Let's begin with a 90-residue minibinder and its target, a helix-hairpin-helix DNA-binding motif class 1 domain-containing protein from Armatimonadota. Every structure and binding effect here is predicted, and none has been measured.

The target sequence: MTFTNREMAAVLFNIATVLRQSGNTNPFRTAAYERGARALMGLRHEVCDVLGSQEKVSFRRRQHIGKKLHAKIQEMARSGALGQYEAMLQDLPRHQRQLMLVPGIGPKTADLLYAATGIEQTADLVRAAREGRLRRVRGFGPKRTAQIAALPLPEDAAASRQLSLF

The starting design: SKKNRPLTDEEFEDMMDVFVKILDESDVDDGSELVQSLIEIYEKAKNGTAKEVYNALLEGIELMKENGMEFSEEDLEFIKEMLEFLKELM

Backbone model:
């Protein structure tokens, strides 16, 4: 599974947010992630589609994406994950660590979900979305809820195995 | 009539891109004296006029040179473009 440009941008914005919350005051580091996120949102095509075609991802000259950030973007586009981000999440409260693995969920949204529903894990979030339990949670309209409900669960794999016996 | 106006946040961020890119490509530690000095320059220039940001860019570039950082031809051209933009606003 790969990330879309929007999902990668969400990860980069979350990195900048976590750095600020951890007391990191280096504006150059947070700006790099935010500039990368905005550059991704400005592309005319999905990075994941280009990497499969051997075409290079090209940012406009004035966006000045450095080689280290470019490599992080390529990792996300190729694999749908970023090792640095997952490592960074390990230092966060359990609900943030788990829920922020879902692209588009930041620290504030994770806190909101936990406070409103007690949800701490991505599997429980997916189940809640499928069961209509996110309806009253701010920021969870029908489209976002449907996107979350579509995420895979371990029981989906088990159910699929059972169906194949038919 | 607003030659001495503060730069917009977008203009300021665009000017700081030279620091962002060069530091992203380096192995300089966030806790180093270089990075701390660059942060001081950045914070002093934040919400500044074109003249104040122009001087901050020059100061930051010189500091990076003094600490052994090298600039590519692309970086030098970007720096030139940013300084010319700021001169037009001064």
């Amino acid at each position: 599974m790969t990330f879309t440009n929007r999902e990668m941008a969400a990860v980069l914005f979350n990195i900048a947010t976590v750095l600020r919350q951890s007391g990191n005051t280096n504006p150059f580091r947070t700006a790099a992630y935010e500039r990368g996120a905005r550059a991704l949102m400005g592309l005319r095509h999905e990075v994941c589609d280009v990497l499969g075609s051997q075409e290079k991802v090209s940012f406009r000259r004035r966006q000045h994406i450095g080689k280290k950030l470019h490599a992080k973007i390529q990792e996300m586009a190729r694999s749908g994950a970023l090792g640095q981000y997952e490592a960074m999440l390990q230092d966060l409260p359990r609900h943030q660590r788990q829920l922020m693995l879902v692209p588009g969920i930041g620290p504030k949204t994770a806190d909101l979900l936990y406070a409103a529903t007690g949800i701490e894990q991505t599997a429980d979030l997916v189940r809640a979305a499928r069961e209509g339990r996110l309806r009253r949670v701010r920021g969870f309209g029908p489209k976002r809820t449907a996107q979350i409900a579509a995420l895979p669960l371990p029981e989906d794999a088990a159910a699929s195995r059972q169906l194949s016996l038919f | 009539s607003k030659k001495n106006r503060p730069l917009t946040d977008e203009e300021f961020e665009d000017m700081m891109d030279v620091f962002v890119k060069i530091l992203d490509e380096s192995d300089v530690d966030d806790g180093s004296e270089l990075v701390q000095s660059l942060i001081e320059i950045y914070e002093k220039a934040k919400n500044g006029t074109a003249k104040e940001v122009y001087n901050a860019l020059l100061e930051g570039i010189e500091l990076m040179k003094e600490n052994g950082m090298e600039f590519s031809e692309e970086d030098l051209e970007f720096i030139k473009e940013m300084l010319e933009f700021l001169k037009e606003l001064m």

The binder leads with helix 1. Its F19, V20 and L23, joined by L38 and Y42 from helix 2, gather around the target's F28. Nearby, acidic binder residues meet basic target residues: D14 and D17 pair with R35, D27 with K68, and D30 with R29. From helix 4, the binder's F78 rests against the target's H64.

## Design 1: D24L

D24L appears detrimental to predicted binding. In helix 1, the binder's D24 hydrogen-bonds to the backbone of the target's L69. Leucine's side chain cannot make that bond, which may matter, but the mutant has no reliable modelled placement to inspect. We keep the starting design.

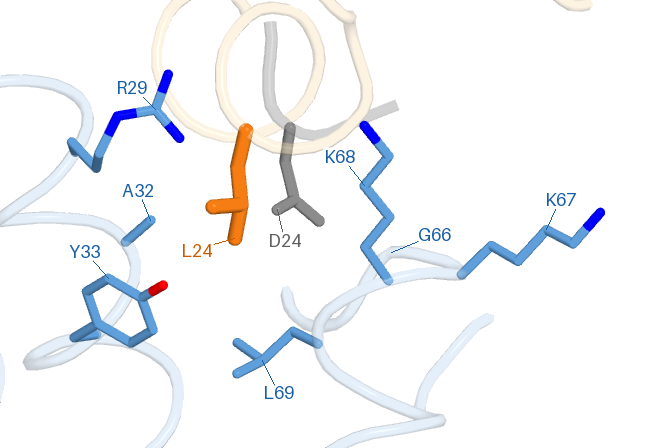
D24L near target R29, K68 and L69, with the old side chain gray, the new one orange and target residues blue. In every panel, a dashed line is a polar contact in that particular model; some don't hold up in repeat predictions, and the text doesn't count them.

## Design 2: E25D

With E25D, the binder is predicted to bind more tightly. This helix 1 residue still lies against the target's G66 and K67, and now also hydrogen-bonds to the K67 backbone. Aspartate is one carbon shorter, which plausibly puts the same charge at a better distance. This becomes the best design so far.

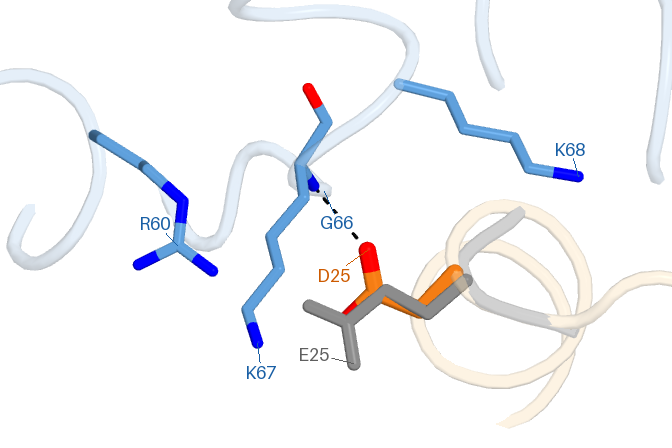
E25D beside target G66, K67 and K68.

## Design 3: F78S

The F78S form is expected to grip about as tightly as the best design so far. In helix 4, the ring against the target's H64 gives way to a serine that only grazes H64 and R61. Meanwhile, the binder's D14 switches from target R35 to R62, and its D17 reaches H64. The ring seems dispensable, but with no gain we retain it.

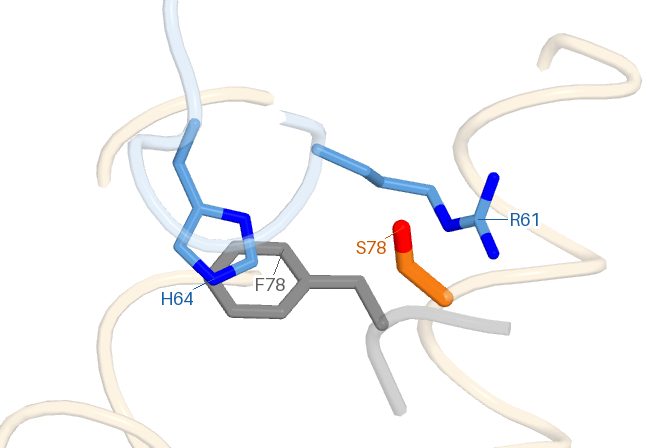
F78S with target R61 and H64.

## Design 4: L38I

Predicted binding by the L38I variant resembles that of the best design so far. Both side chains lean from helix 2 onto the target's F28. Despite some shuffling of contacts elsewhere, similar hydrophobic bulk seems to do a similar job. L38 stays.

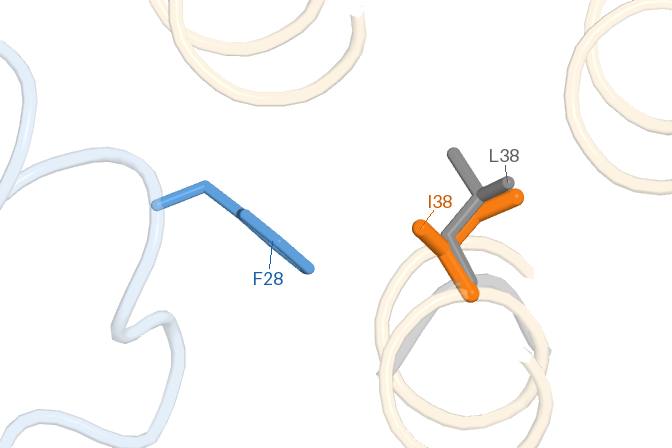
L38I next to target F28.

## Design 5: V20A+E40K

With V20A+E40K, predicted binding improves over the best design so far. In helix 1, alanine keeps valine's contacts with the target's F28, A31 and A32. Position 40, in helix 2, has no lasting hold on the target with either charge, and the binder's D14 loses its salt bridge to target R35.

A smaller residue might let helix 1 settle closer, but we cannot credit either mutation alone. Both carry forward.

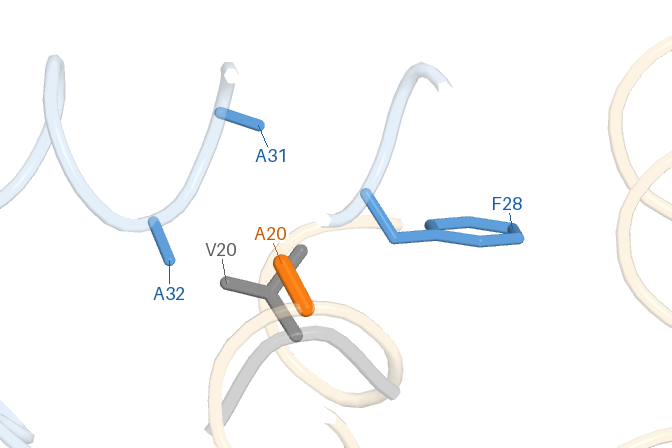
V20A facing target F28, A31 and A32.

## Design 6: N55D

N55D appears inconsequential for predicted binding. Neither residue at this helix 3 position engages the target consistently, so the added negative charge presumably finds no partner. We leave it behind.

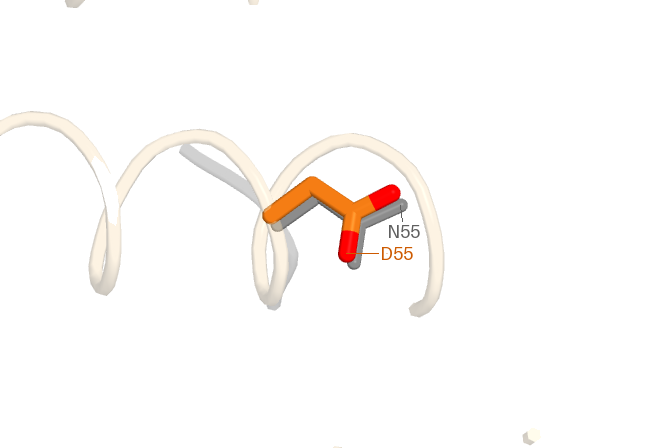
N55D, with no target residue close enough to draw.

## Design 7: E74K

Once E74K is introduced, the modelled binder holds the target more loosely. From helix 4, E74 forms salt bridges with the target's R60 and R61. Lysine gives those up and merely brushes target H64, while the binder's E81 loses its hydrogen bond to that histidine. A positive charge is probably unwelcome beside these arginines, and E74 stays.

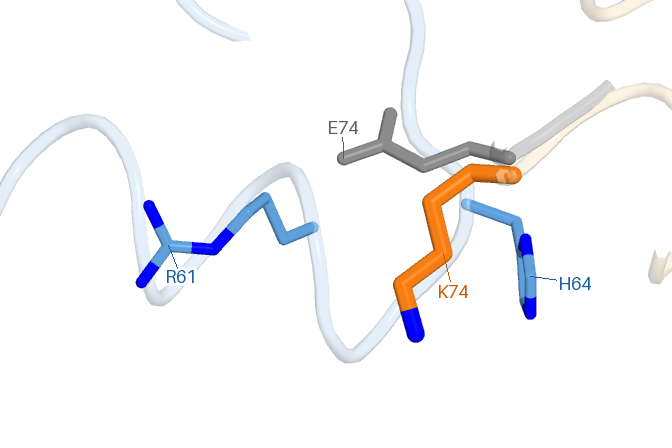
E74K with target R61 and H64, the old binder overlaid on the new pose.

## Design 8: L23E

The L23E form is predicted to grip far less tightly. Leucine in helix 1 sits against the target's F28, whereas glutamate hydrogen-bonds to target N26 instead. The binder's A20 and D24 also slip off target A32, and its D25 off G66. The new bond seems poor compensation for lost hydrophobic packing, so we keep leucine.

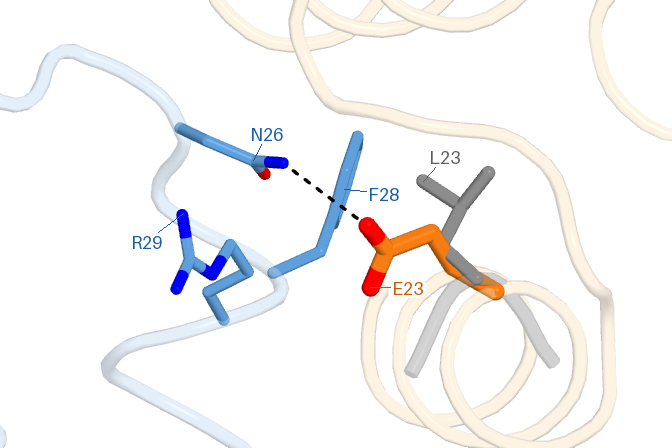
L23E among target N26, F28 and R29.

## Design 9: D24W

Predicted binding by the D24W variant trails that of the best design so far, where D24 touches the target's A32. Tryptophan spreads across A32, Y33, K68, L69 and K72. However, the binder's A20 leaves target A32, S26 loses its backbone hydrogen bond to target K68, and E74 its salt bridge to target R60.

Touching more surface does not guarantee a gain. With leucine also faring worse, this position appears to prefer something small and polar. D24 remains.

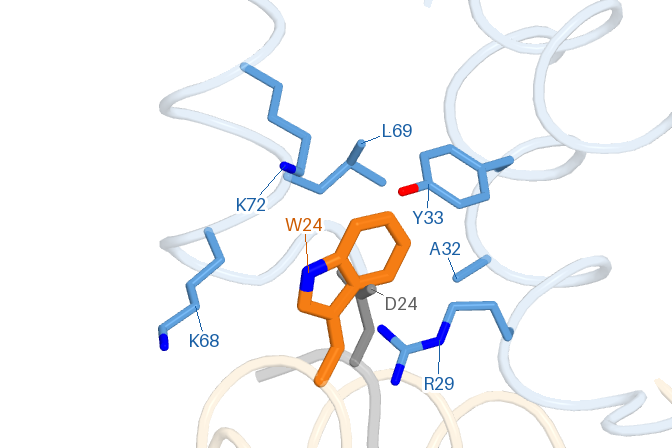
D24W with target A32, Y33, K68, L69 and K72.

## Design 10: L23K

With L23K, predicted binding deteriorates sharply. Lysine gives up leucine's contact with the target's F28 and finds no stable replacement, and binder positions 20, 24 and 25 lose the same contacts as with glutamate. Since both charges do badly, the likely problem is losing a hydrophobic partner for F28. We keep L23.

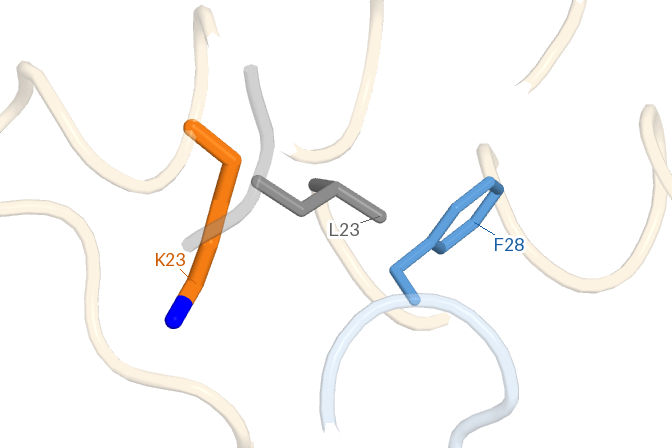
L23K beside target F28.

## Design 11: Y42R

Y42R appears beneficial to predicted binding. Like tyrosine, arginine reaches from helix 2 to the target's P27 and F28. Its long chain can lie along a ring, and its positive tip can interact favorably with an aromatic face. Still, no new contact explains the gain, and some are lost, including the salt bridge from binder E74 to target R60. This is now the best design so far.

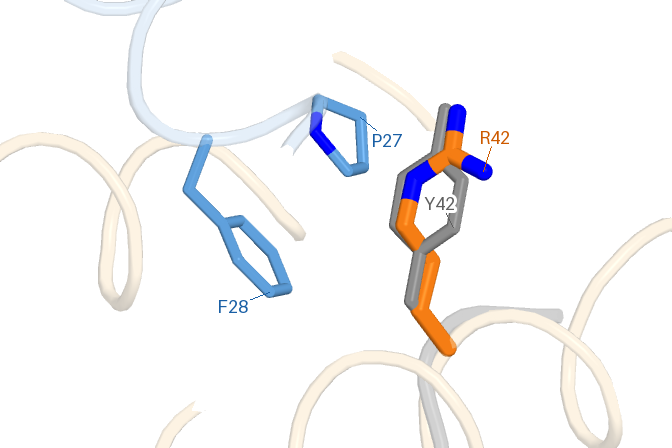
Y42R against target P27 and F28.

## Design 12: L23P

Given L23P, the binder is expected to bind far more loosely, and it has no dependable modelled pose. Proline removes the leucine that meets the target's F28. It also lacks the backbone NH needed for helical hydrogen bonding, so it may distort helix 1 as well. The mutation is dropped.

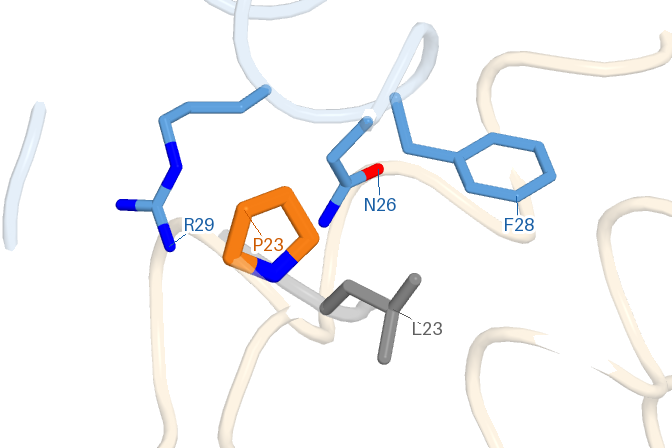
L23P near target N26, F28 and R29.

## Design 13: D17S

The D17S form is predicted to grip about as tightly as the best design so far. In helix 1, serine gives up salt bridges to the target's R35 and R38, but still touches R35 and hydrogen-bonds to H64. The binder's D14 picks up the pairing with R35, which may offset the loss. D17 stays.

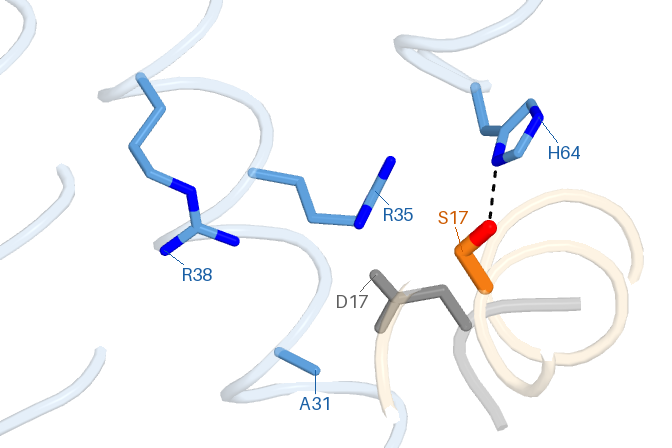
D17S with target R35, R38 and H64.

## Design 14: K21V

Predicted binding by the K21V variant surpasses that of the best design so far. Lysine in helix 1 lies against the target's H64, while valine only skims R35, H64 and G66. Elsewhere, binder D14 regains target R35, binder A20 returns to target A32, and binder V35 meets target N26.

Removing a long, positive side chain near this basic surface may let the neighbors fit better. We carry V21 forward.

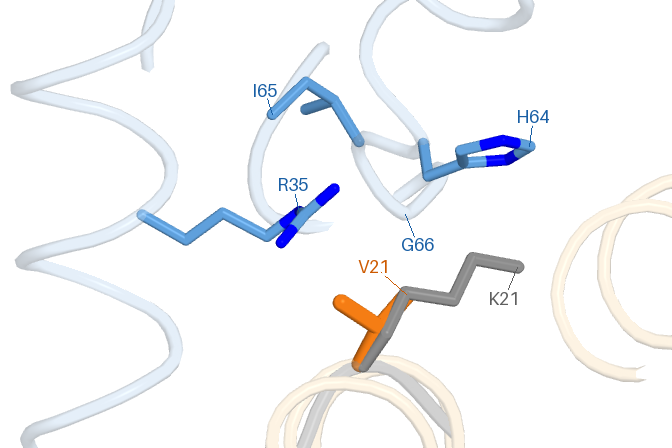
K21V near target R35, H64 and G66.

## Design 15: I39Y

With I39Y, predicted binding falls below the best design so far. Both residues reach from helix 2 to the target's P27 and F28, and binder D30 even gains packing against target R29. The contacts don't explain the decline, though the larger ring may fit awkwardly. We retain isoleucine.

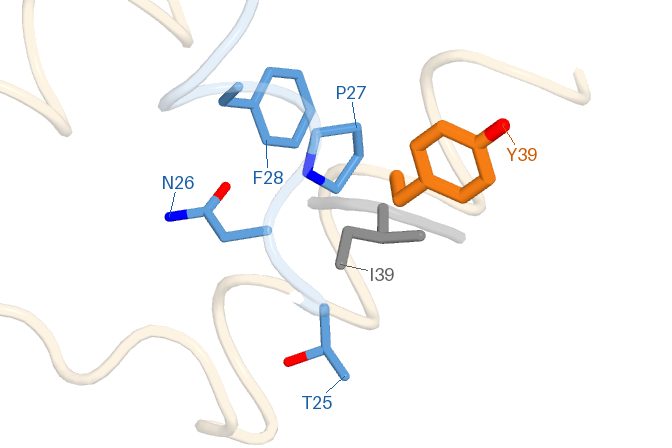
I39Y beside target P27 and F28.

## Design 16: E73Q

E73Q appears to make little difference to predicted binding. Neither side chain at this helix 4 position keeps hold of the target, so the charge probably contributes little. Binder V21 settles against target H64, with no evident benefit, and E73 stays.

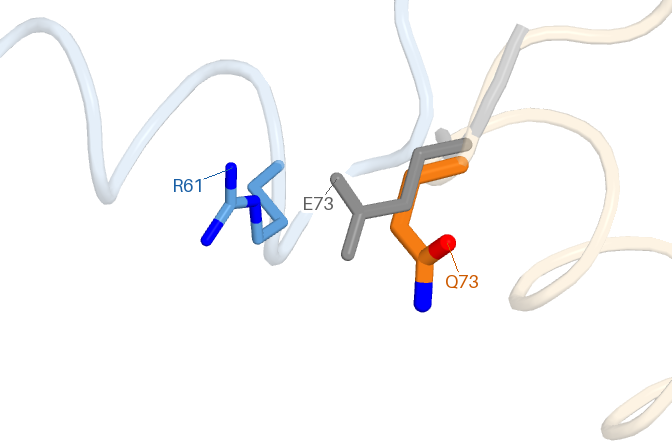
E73Q near target R61.

## Design 17: A20L+D25Q

With A20L+D25Q in place, the binder is predicted to bind far more loosely, and no trustworthy pose emerges. Beforehand, A20 nestles against the target's F28, A31 and A32, while D25 hydrogen-bonds to the backbone of target K67 and K68. Leucine could crowd the first site, and the longer, neutral glutamine could disturb the second. We cannot apportion the blame, and neither mutation is kept.

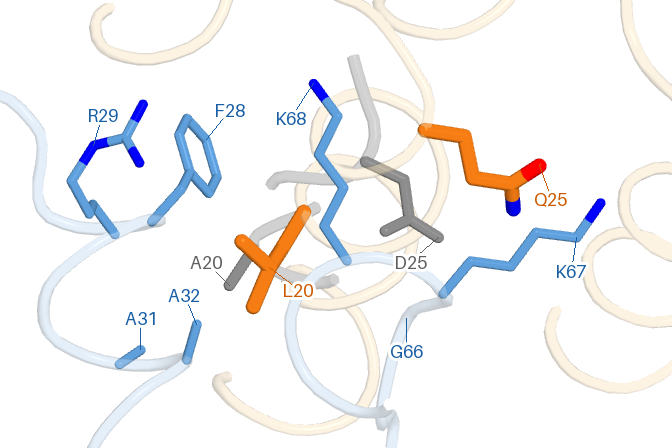
A20L+D25Q with target F28, A31, A32, G66, K67 and K68.

## What this target wants

The best design overall is design 14, carrying V20A+K21V+E25D+E40K+Y42R. Its predicted binding is far better than the start's, and its interface is modelled with confidence.

Its sequence: SKKNRPLTDEEFEDMMDVFAVILDDSDVDDGSELVQSLIKIREKAKNGTAKEVYNALLEGIELMKENGMEFSEEDLEFIKEMLEFLKELM

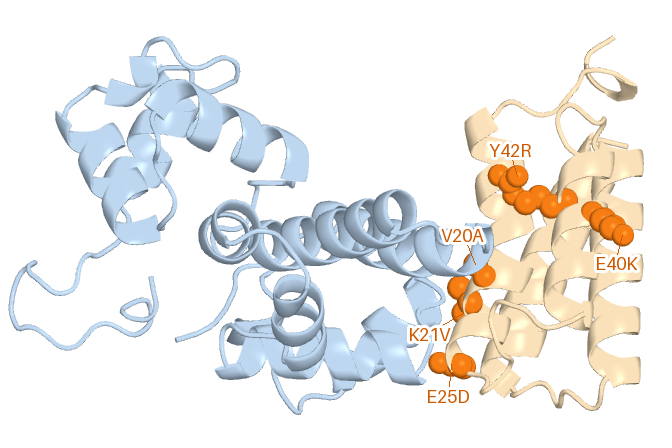
The final complex, with the target pale blue, the binder pale orange and side chains that differ from the start as orange spheres.

First, the predictions favor a hydrophobic cradle for the target's F28, built from the binder's F19, A20, L23, L38 and I39. Leucine at 23 is the clearest requirement, while 38 accepts isoleucine too. Arginine beats tyrosine at neighboring position 42. A small residue seems suited to 20, although that position only ever changes alongside another.

Second, they favor acids along the target's basic surface. The binder's D25 outdoes glutamate at the backbone around target K67, D24 and D30 pair with target R29, and E74 with target R60 and R61. Binder D27 also pairs with target K68, though it goes untested. Valine is preferred to lysine at binder position 21, while 17 and 78 each tolerate serine.

Finally, the predictions argue against a charge or proline at binder position 23, large hydrophobic residues at 24, tyrosine at 39, a positive charge at 74, and lengthening 20 and 25 together.